# A nanobody against a glycogen-binding domain protein, replacement by replacement

The target was an AMP-activated protein kinase glycogen-binding domain-containing protein from the PVC group, or possibly one domain of it.

Target: MKPLKQGKTKAAVEKSTRKTFLLTAAPGSEVYIAGTMNKWNPKQHKMKDTRNNGKYTITLMLPKGLYEYKFVVNGNWQVDPDCQNWVRNPMGTLNSIVNVD

Starting nanobody, numbered sequentially along the chain: QVQLQESGGGLVQSGGSLRLSCAASRNISSFYAIGWYRQAPGNQRELVASIEGGGSTYYVDSVKGRFTISRDIAENTVYLQMNSLNPEDTAVYYCKGLGYFDGEFEEYWGKGTQVTVSS

Predicted complex (target, then binder):
């Protein structure tokens, strides 16, 4: 009976957690999230409105840490209107910020 | 390749007005943000005003009420209307764009346009 590999479970694994983002927008919109988690790529993480009721979601597996982000709605960048935390980016506009812990 | 080209600088008397233009080689609605910076001799380059893709604007306190940033998406151009100019507004004005193009999120700078305000 071999003991479990302790280095595999104990020392080396940084946990990622599931983080769900939500945006209310007009049904039929094209909605993405972009931020530090995807190098600000506005075409990588498409959010879905599976019920066609204007509630767009995406769930990402994120290592713990601070993330800056925006939503991209029909090509227009915007902050998360439901996020109470934001920072100014170097151009003076706002990014939403979330701590994944 | 993303390019930004400023125009509209020049010499103007105190109290006067100028309109700067920044023409982009890519669709300006695809930029995360576009803004104006300025640099007077001996100073660091400083933010003046910016506009993000959704249309929200930002101004530093020293220009609020005097400067207006706007854009024309059809002409791919961002504008800075500068009113009530004073000699302290004398600087090289640069257009800066921030966006995701060609697989990278990058800053893009124009070459600058000189604004000189005489007393």
């Amino acid at each position: 009976m071999k003991p479990l590999k302790q280095g595999k479970t104990k020392a080396a694994v940084e946990k990622s957690t599931r983080k769900t983002f939500l945006l209310t927008a007009a049904p039929g919109s094209e909605v993405y999230i972009a931020g530090t988690m995807n190098k600000w790529n506005p075409k990588q993480h498409k959010m879905k409105d599976t019920r066609n009721n204007g509630k767009y979601t995406i769930t990402l597996m994120l290592p713990k840490g601070l993330y800056e982000y925006k939503f991209v709605v029909n090509g227009n960048w915007q902050v998360d209107p439901d996020c109470q935390n934001w920072v100014r980016n170097p151009m003076g506009t706002l990014n939403s910020i979330v701590n994944v812990d | 390749q993303v390019q930004l080209q400023e125009s509209g600088g020049g010499l103007v008397q105190s109290g006067g007005s100028l309109r700067l233009s920044c023409a982009a080689s890519r669709n300006i609605s695809s930029f995360y943000a576009i803004g104006w910076y300025r640099q007077a001799p001996g100073n660091q380059r400083e933010l003046v005003a910016s506009i993000e893709g959704g249309g929200s604007t930002y101004y530093v306190d020293s220009v609020k009420g005097r400067f207006t940033i706007s854009r024309d998406i059809a002409e791919n151009t961002v504008y800075l209307q500068m009113n009530s100019l004073n000699p302290e507004d004398t600087a090289v004005y640069y257009c800066k764009g921030l966006g995701y193009f060609d697989g990278e999120f990058e800053e893009y700078w124009g070459k600058g346009t000189q604004v000189t305000v005489s007393s």

All structures and binding outcomes here are computer predictions, not measurements.

## 1. F31Y and E52L

The first candidate paired F31Y in CDR1 with E52L in CDR2, and ranked far worse than the starting design. The model could not place it reliably. The binder's F31 had only grazed target W77, while E52 had formed a salt bridge with target K70 and rested against T93. Leucine cannot form that bridge, but either replacement could have caused the loss.

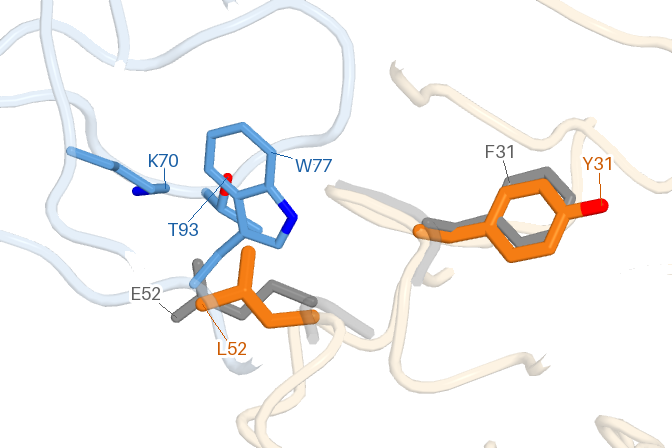
E52L and F31Y near target K70, W77 and T93, with old side chains gray, new ones orange and target residues blue. Here and below, any dashes link polar atoms that lie close in one sampled model; some don't hold up in repeat predictions, and the text doesn't count them.

## 2. L98A

L98A, in CDR3, was predicted to improve binding and became the current lead. Leucine had pressed against target M91, whereas alanine hardly reached it, and the binder's S50 also stopped packing against that methionine. Lost contacts do not explain a gain, though the smaller side chain may have relieved crowding around M91.

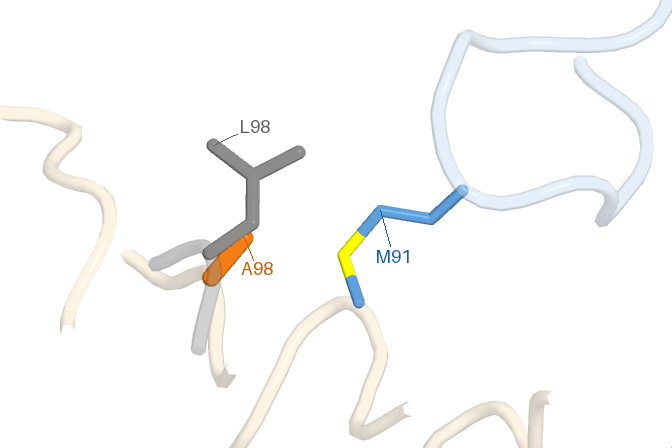
L98A beside target M91.

## 3. E52D and G54E

Two CDR2 replacements, E52D and G54E, brought a large predicted gain, and both were carried forward. The shorter D52 stayed against target T93 but gave up the salt bridge to K70. At binder position 54, glycine's backbone hydrogen bond with target W77 gave way to a glutamate that lay against Q78 and hydrogen-bonded to the backbone of V79. This candidate alone could not divide the credit.

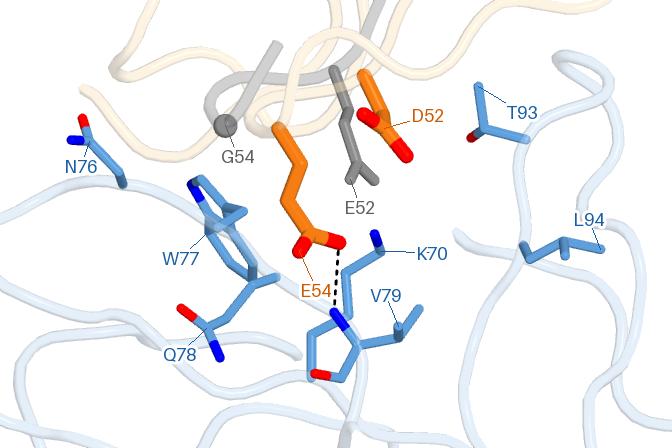
E52D and G54E with target K70, W77, Q78, V79 and T93.

## 4. I34M and Y100F

With I34M in CDR1 and Y100F in CDR3, the ranking was essentially unchanged, and neither was kept. Binder residue 34 only brushed target M91 in either form. F100 lost tyrosine's hydrogen bond to target N41 and its contact with W40, but still leaned on N41 and P42. The hydroxyl therefore seemed dispensable.

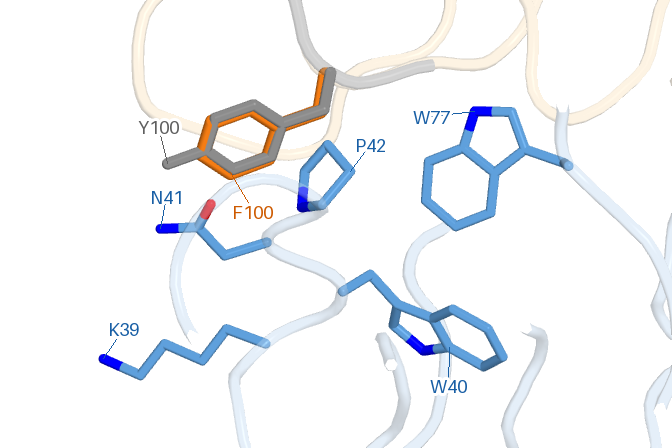
Y100F beside target W40, N41 and P42.

## 5. F31Y and I34K

Combining F31Y and I34K in CDR1 was predicted to impair binding severely. No dependable complex emerged, although the original residues had only skimmed target W77 and M91, respectively. Position 34 usually points into a nanobody's core, where lysine's charge would be costly. However, F31Y had now appeared in two large losses, so it was also a suspect.

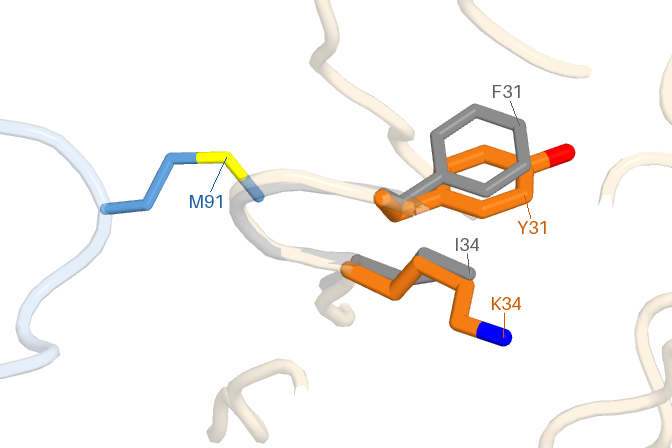
F31Y and I34K, shown with target M91.

## 6. Y100W

Y100W, in CDR3, ranked level with the current lead and was not adopted. Tryptophan covered target W40, N41 and P42, as tyrosine had, without the hydrogen bond to N41. Together with the phenylalanine result, this suggested that the target loop accepts aromatic rings of different sizes.

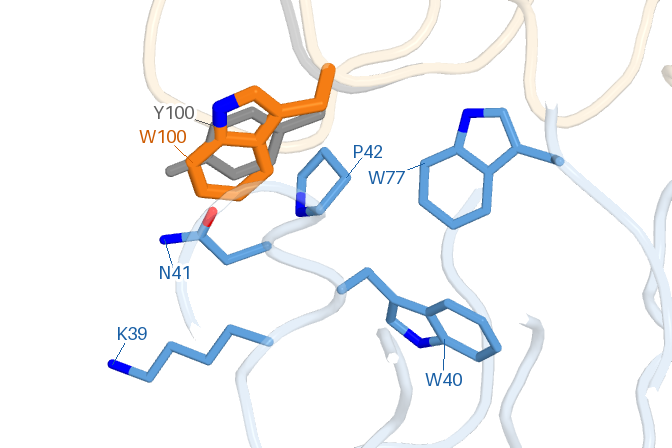
Y100W against target W40, N41 and P42.

## 7. Y32Q and E54W

The candidate carrying Y32Q in CDR1 and E54W in CDR2 was far inferior by the score. The binder's Y32 had touched target W40, K70, W77, N89 and N95, hydrogen-bonding to both asparagines. Glutamine reached only W40, K70 and W77. W54 lay against target Q78 and V79 and made a backbone hydrogen bond with W77, but lost glutamate's bond to V79. Removing either the ring at 32 or the carboxylate at 54 could have mattered.

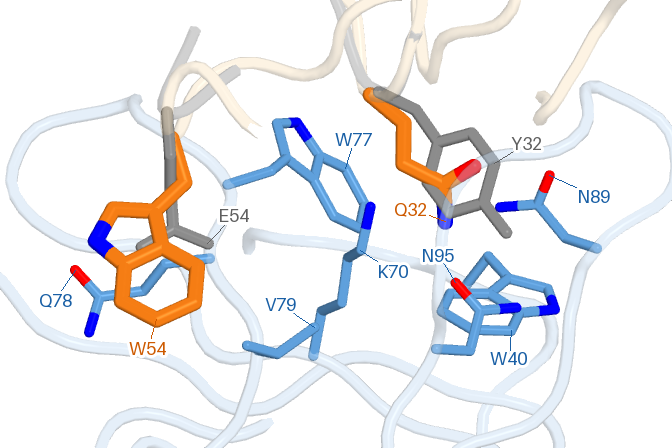
Y32Q and E54W among target W40, K70, W77, Q78, V79, N89 and N95.

## 8. S50T and E107Y

S50T in CDR2 and E107Y in CDR3 made no real predicted difference and were left behind. Threonine preserved serine's hydrogen bond to the backbone of target M91 and added packing against M91 and T93. Y107 also reached M91, where glutamate had made no lasting contact, while the binder's Y32 slipped off target N95. More contact around the methionine did not translate into a better rank.

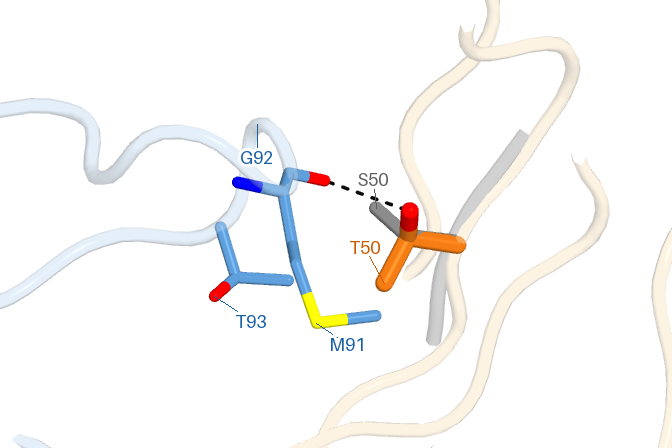
S50T near target M91, G92 and T93.

## 9. E54G

E54G restored the original CDR2 glycine and ranked worse. The contact with target Q78 and the hydrogen bond to the V79 backbone disappeared. Glycine's backbone bond with target W77 returned, and the binder's D52 gained a salt bridge to K70, but these did not compensate. This isolated E54 as a contributor, probably because its carboxylate can reach and accept a hydrogen bond from the target's backbone. It stayed in the current lead.

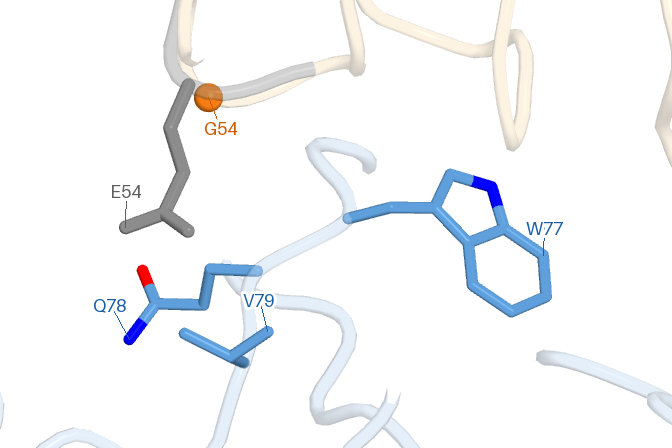
E54G alongside target W77, Q78 and V79.

## 10. Y32S

With Y32S in CDR1, the nanobody was predicted to bind more weakly. Serine hydrogen-bonded to target K70 and touched W77, but lost tyrosine's contacts with W40, N89 and N95. New contacts from binder A33 to target T93 and from binder F105 to target W77 did not make up the difference. A small polar residue probably left too much of this tryptophan-lined site unfilled.

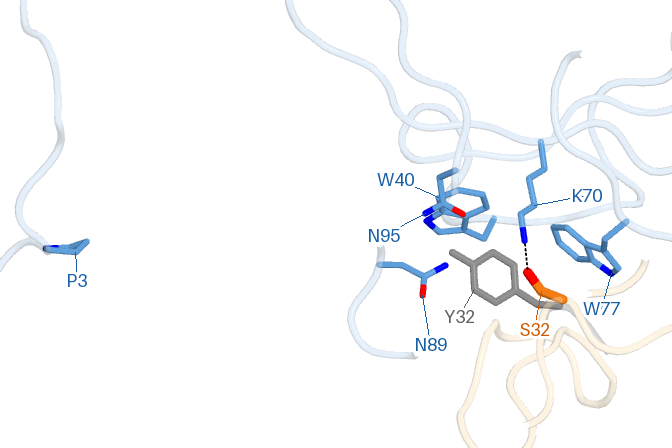
Y32S amid target W40, K70, W77, N89 and N95.

## 11. F105P

A large predicted loss followed F105P in CDR3. Phenylalanine had rested on target W40, while proline made no consistent contact with the target. The binder's Y32 also lost its hold on target W40 and N89. Proline both removes the aromatic ring and restricts the backbone, and either effect could have unsettled the neighbouring contacts.

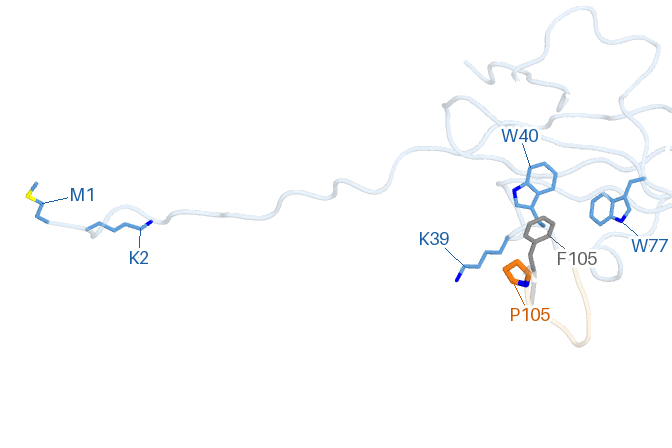
F105P near target K39, W40 and W77.

## 12. A33D

A33D, in CDR1, left the ranking about where it was, so alanine stayed. Aspartate kept the contact with target M91, added one with T93, and hydrogen-bonded to N89 and T93. Binder Y37 also reached M91, while Y32 lost target N95. The cost of pulling a charged group out of water may have cancelled the benefit of the new bonds.

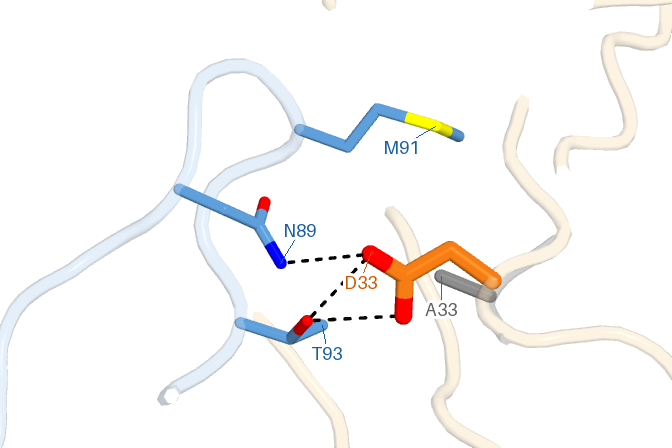
A33D with target N89, M91 and T93.

## 13. S29T and F105I

S29T in CDR1 together with F105I in CDR3 ranked far worse than the current lead. Serine had only skirted target G75, N76 and W77, whereas threonine touched and hydrogen-bonded to N76. I105 still met target W40, so the contacts offered no clear explanation. A branched aliphatic side chain may be a poor substitute for a flat ring against tryptophan, though S29T could not be ruled out.

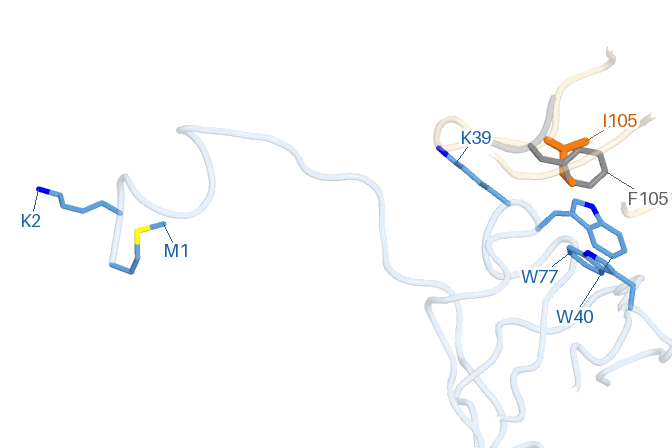
F105I near target K39, W40 and W77.

## 14. F105Q

On its own, the CDR3 replacement F105Q was predicted to weaken binding sharply. The model found no convincing arrangement for the complex, leaving no new contacts to inspect. Glutamine lacks proline's backbone restriction, so this result pointed to the loss of the phenyl ring against target W40 as the likely problem.

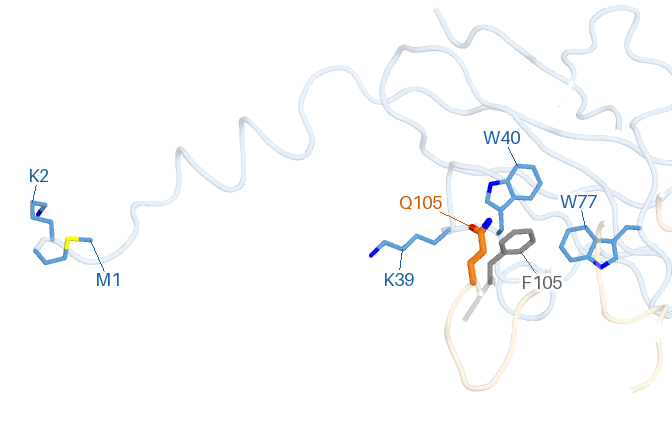
F105Q, shown with target K39, W40 and W77.

## 15. S29D

S29D in CDR1 produced neither a predicted gain nor a loss, and was dropped. Serine's glancing contact with target G75, N76 and W77 became a backbone hydrogen bond to N76. This peripheral position tolerated a charge, which hinted, without proving it, that F105I had been the costlier half of candidate 13.

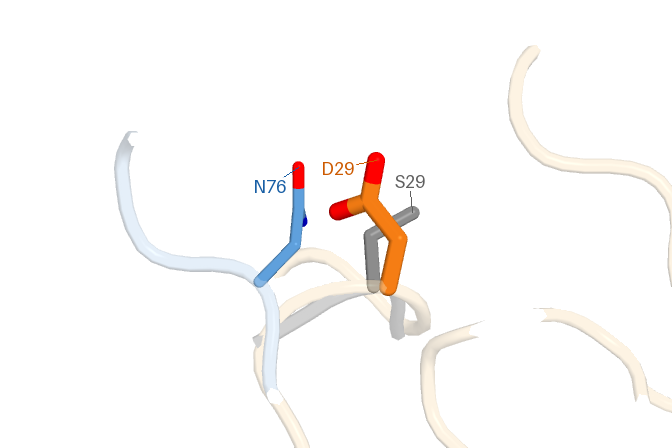
S29D next to target N76.

## 16. Y32F

Y32F, in CDR1, was superior by the score and became the current lead. Phenylalanine stayed against target W40, K70 and W77, while the contacts and hydrogen bonds with N89 and N95 vanished. The binder's F105 now touched W77 as well as W40. Serine at 32 had allowed that extra contact too, yet ranked worse, so retaining the ring seemed important. Tyrosine's hydroxyl may have cost more to bury than its bonds returned.

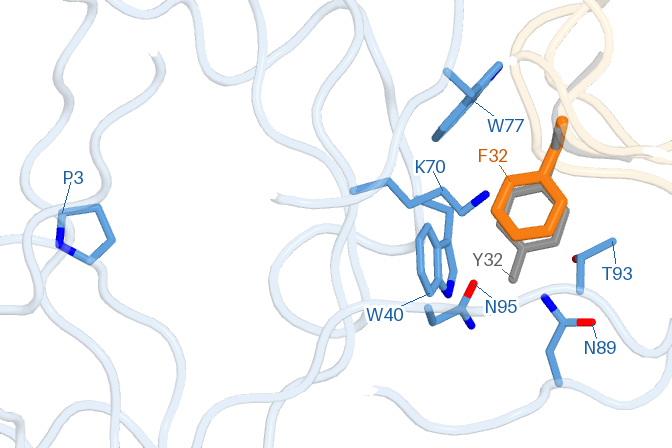
Y32F among target W40, K70, W77, N89 and N95.

## 17. S30F and F105L

The pair S30F in CDR1 and F105L in CDR3 gave a steep predicted loss. S30 had made a backbone hydrogen bond to target W77, which F30 scarcely contacted. L105 kept target W40 but lost W77, and the binder's F32 came away from W40. The two effects could not be separated, but the result fitted every earlier loss of the ring at 105.

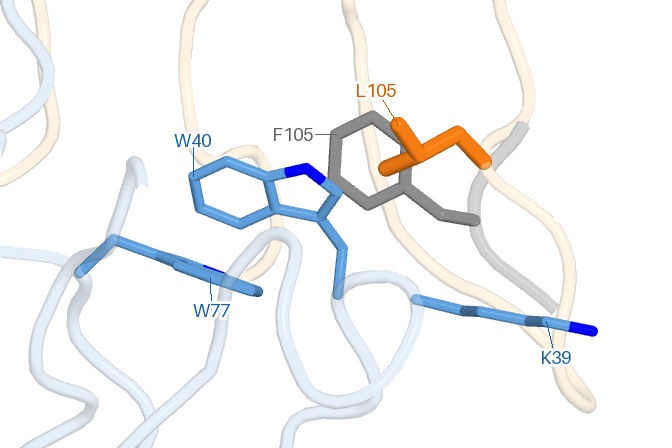
F105L beside target K39, W40 and W77.

## 18. D52Y

D52Y, in CDR2, ranked far worse, and the model could not settle on a trustworthy complex. Aspartate had sat against target T93. Tyrosine may have been too bulky there, or the acid may have mattered near target K70 even without a steady salt bridge. The earlier candidate with leucine at 52 had fared similarly, although it also carried F31Y.

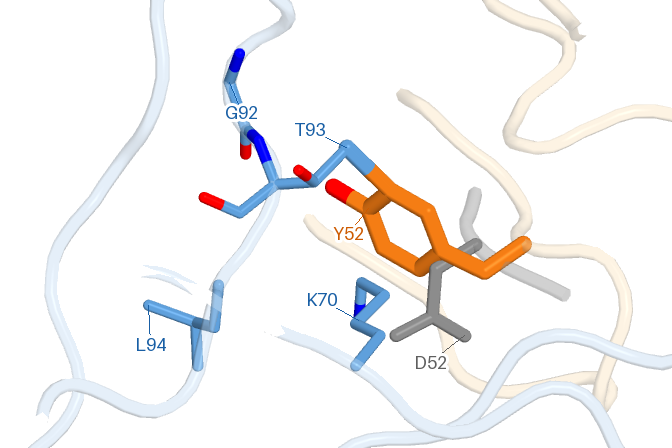
D52Y near target K70, G92, T93 and L94.

## The best design and what the target wants

Candidate 16 was the best overall. It carried Y32F, E52D, G54E and L98A, had a confidently modelled interface, and ranked far better than the starting nanobody.

Final sequence: QVQLQESGGGLVQSGGSLRLSCAASRNISSFFAIGWYRQAPGNQRELVASIDGEGSTYYVDSVKGRFTISRDIAENTVYLQMNSLNPEDTAVYYCKGAGYFDGEFEEYWGKGTQVTVSS

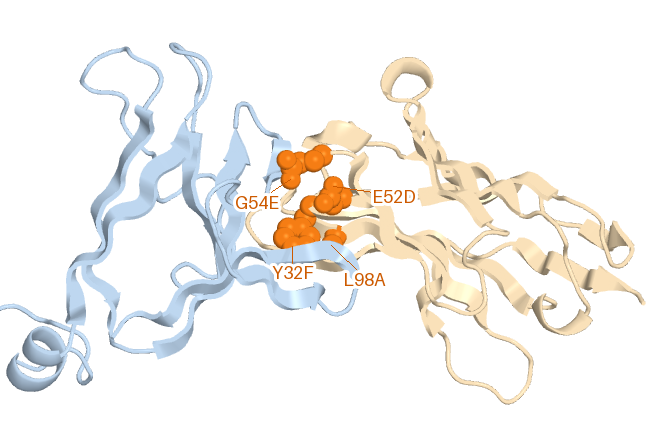
The whole final complex, with the target pale blue, the binder pale orange and the side chains that differ from the start as orange spheres.

The predictions favor aromatic rings against the target's W40 and W77, supplied by binder F32 and F105. Phenylalanine outranked tyrosine at 32, and every candidate that replaced F105 ranked far worse. Binder position 100, beside target N41 and P42, was more forgiving, accepting tyrosine, phenylalanine or tryptophan.

In CDR2, the predictions favor glutamate at 54, reaching target Q78 and the V79 backbone, and an acidic residue at 52 beside T93. Binder S30 and S50 hydrogen-bonded to target W77 and M91, respectively, while Y58 rested on target R88 and G92. Target M91 was surrounded by binder A33, L47 and K96, and a small side chain at nearby position 98 ranked better than leucine.

The results argue against non-aromatic residues at binder positions 32 and 105, and against large uncharged ones at 52. F31Y, I34K, S30F and E54W deserve caution, though each appeared only in paired replacements. Extra hydrogen bonds from positions 29 and 33 brought no predicted gain, so the fit of the rings against the target's tryptophans appeared to matter more than adding polar contacts there.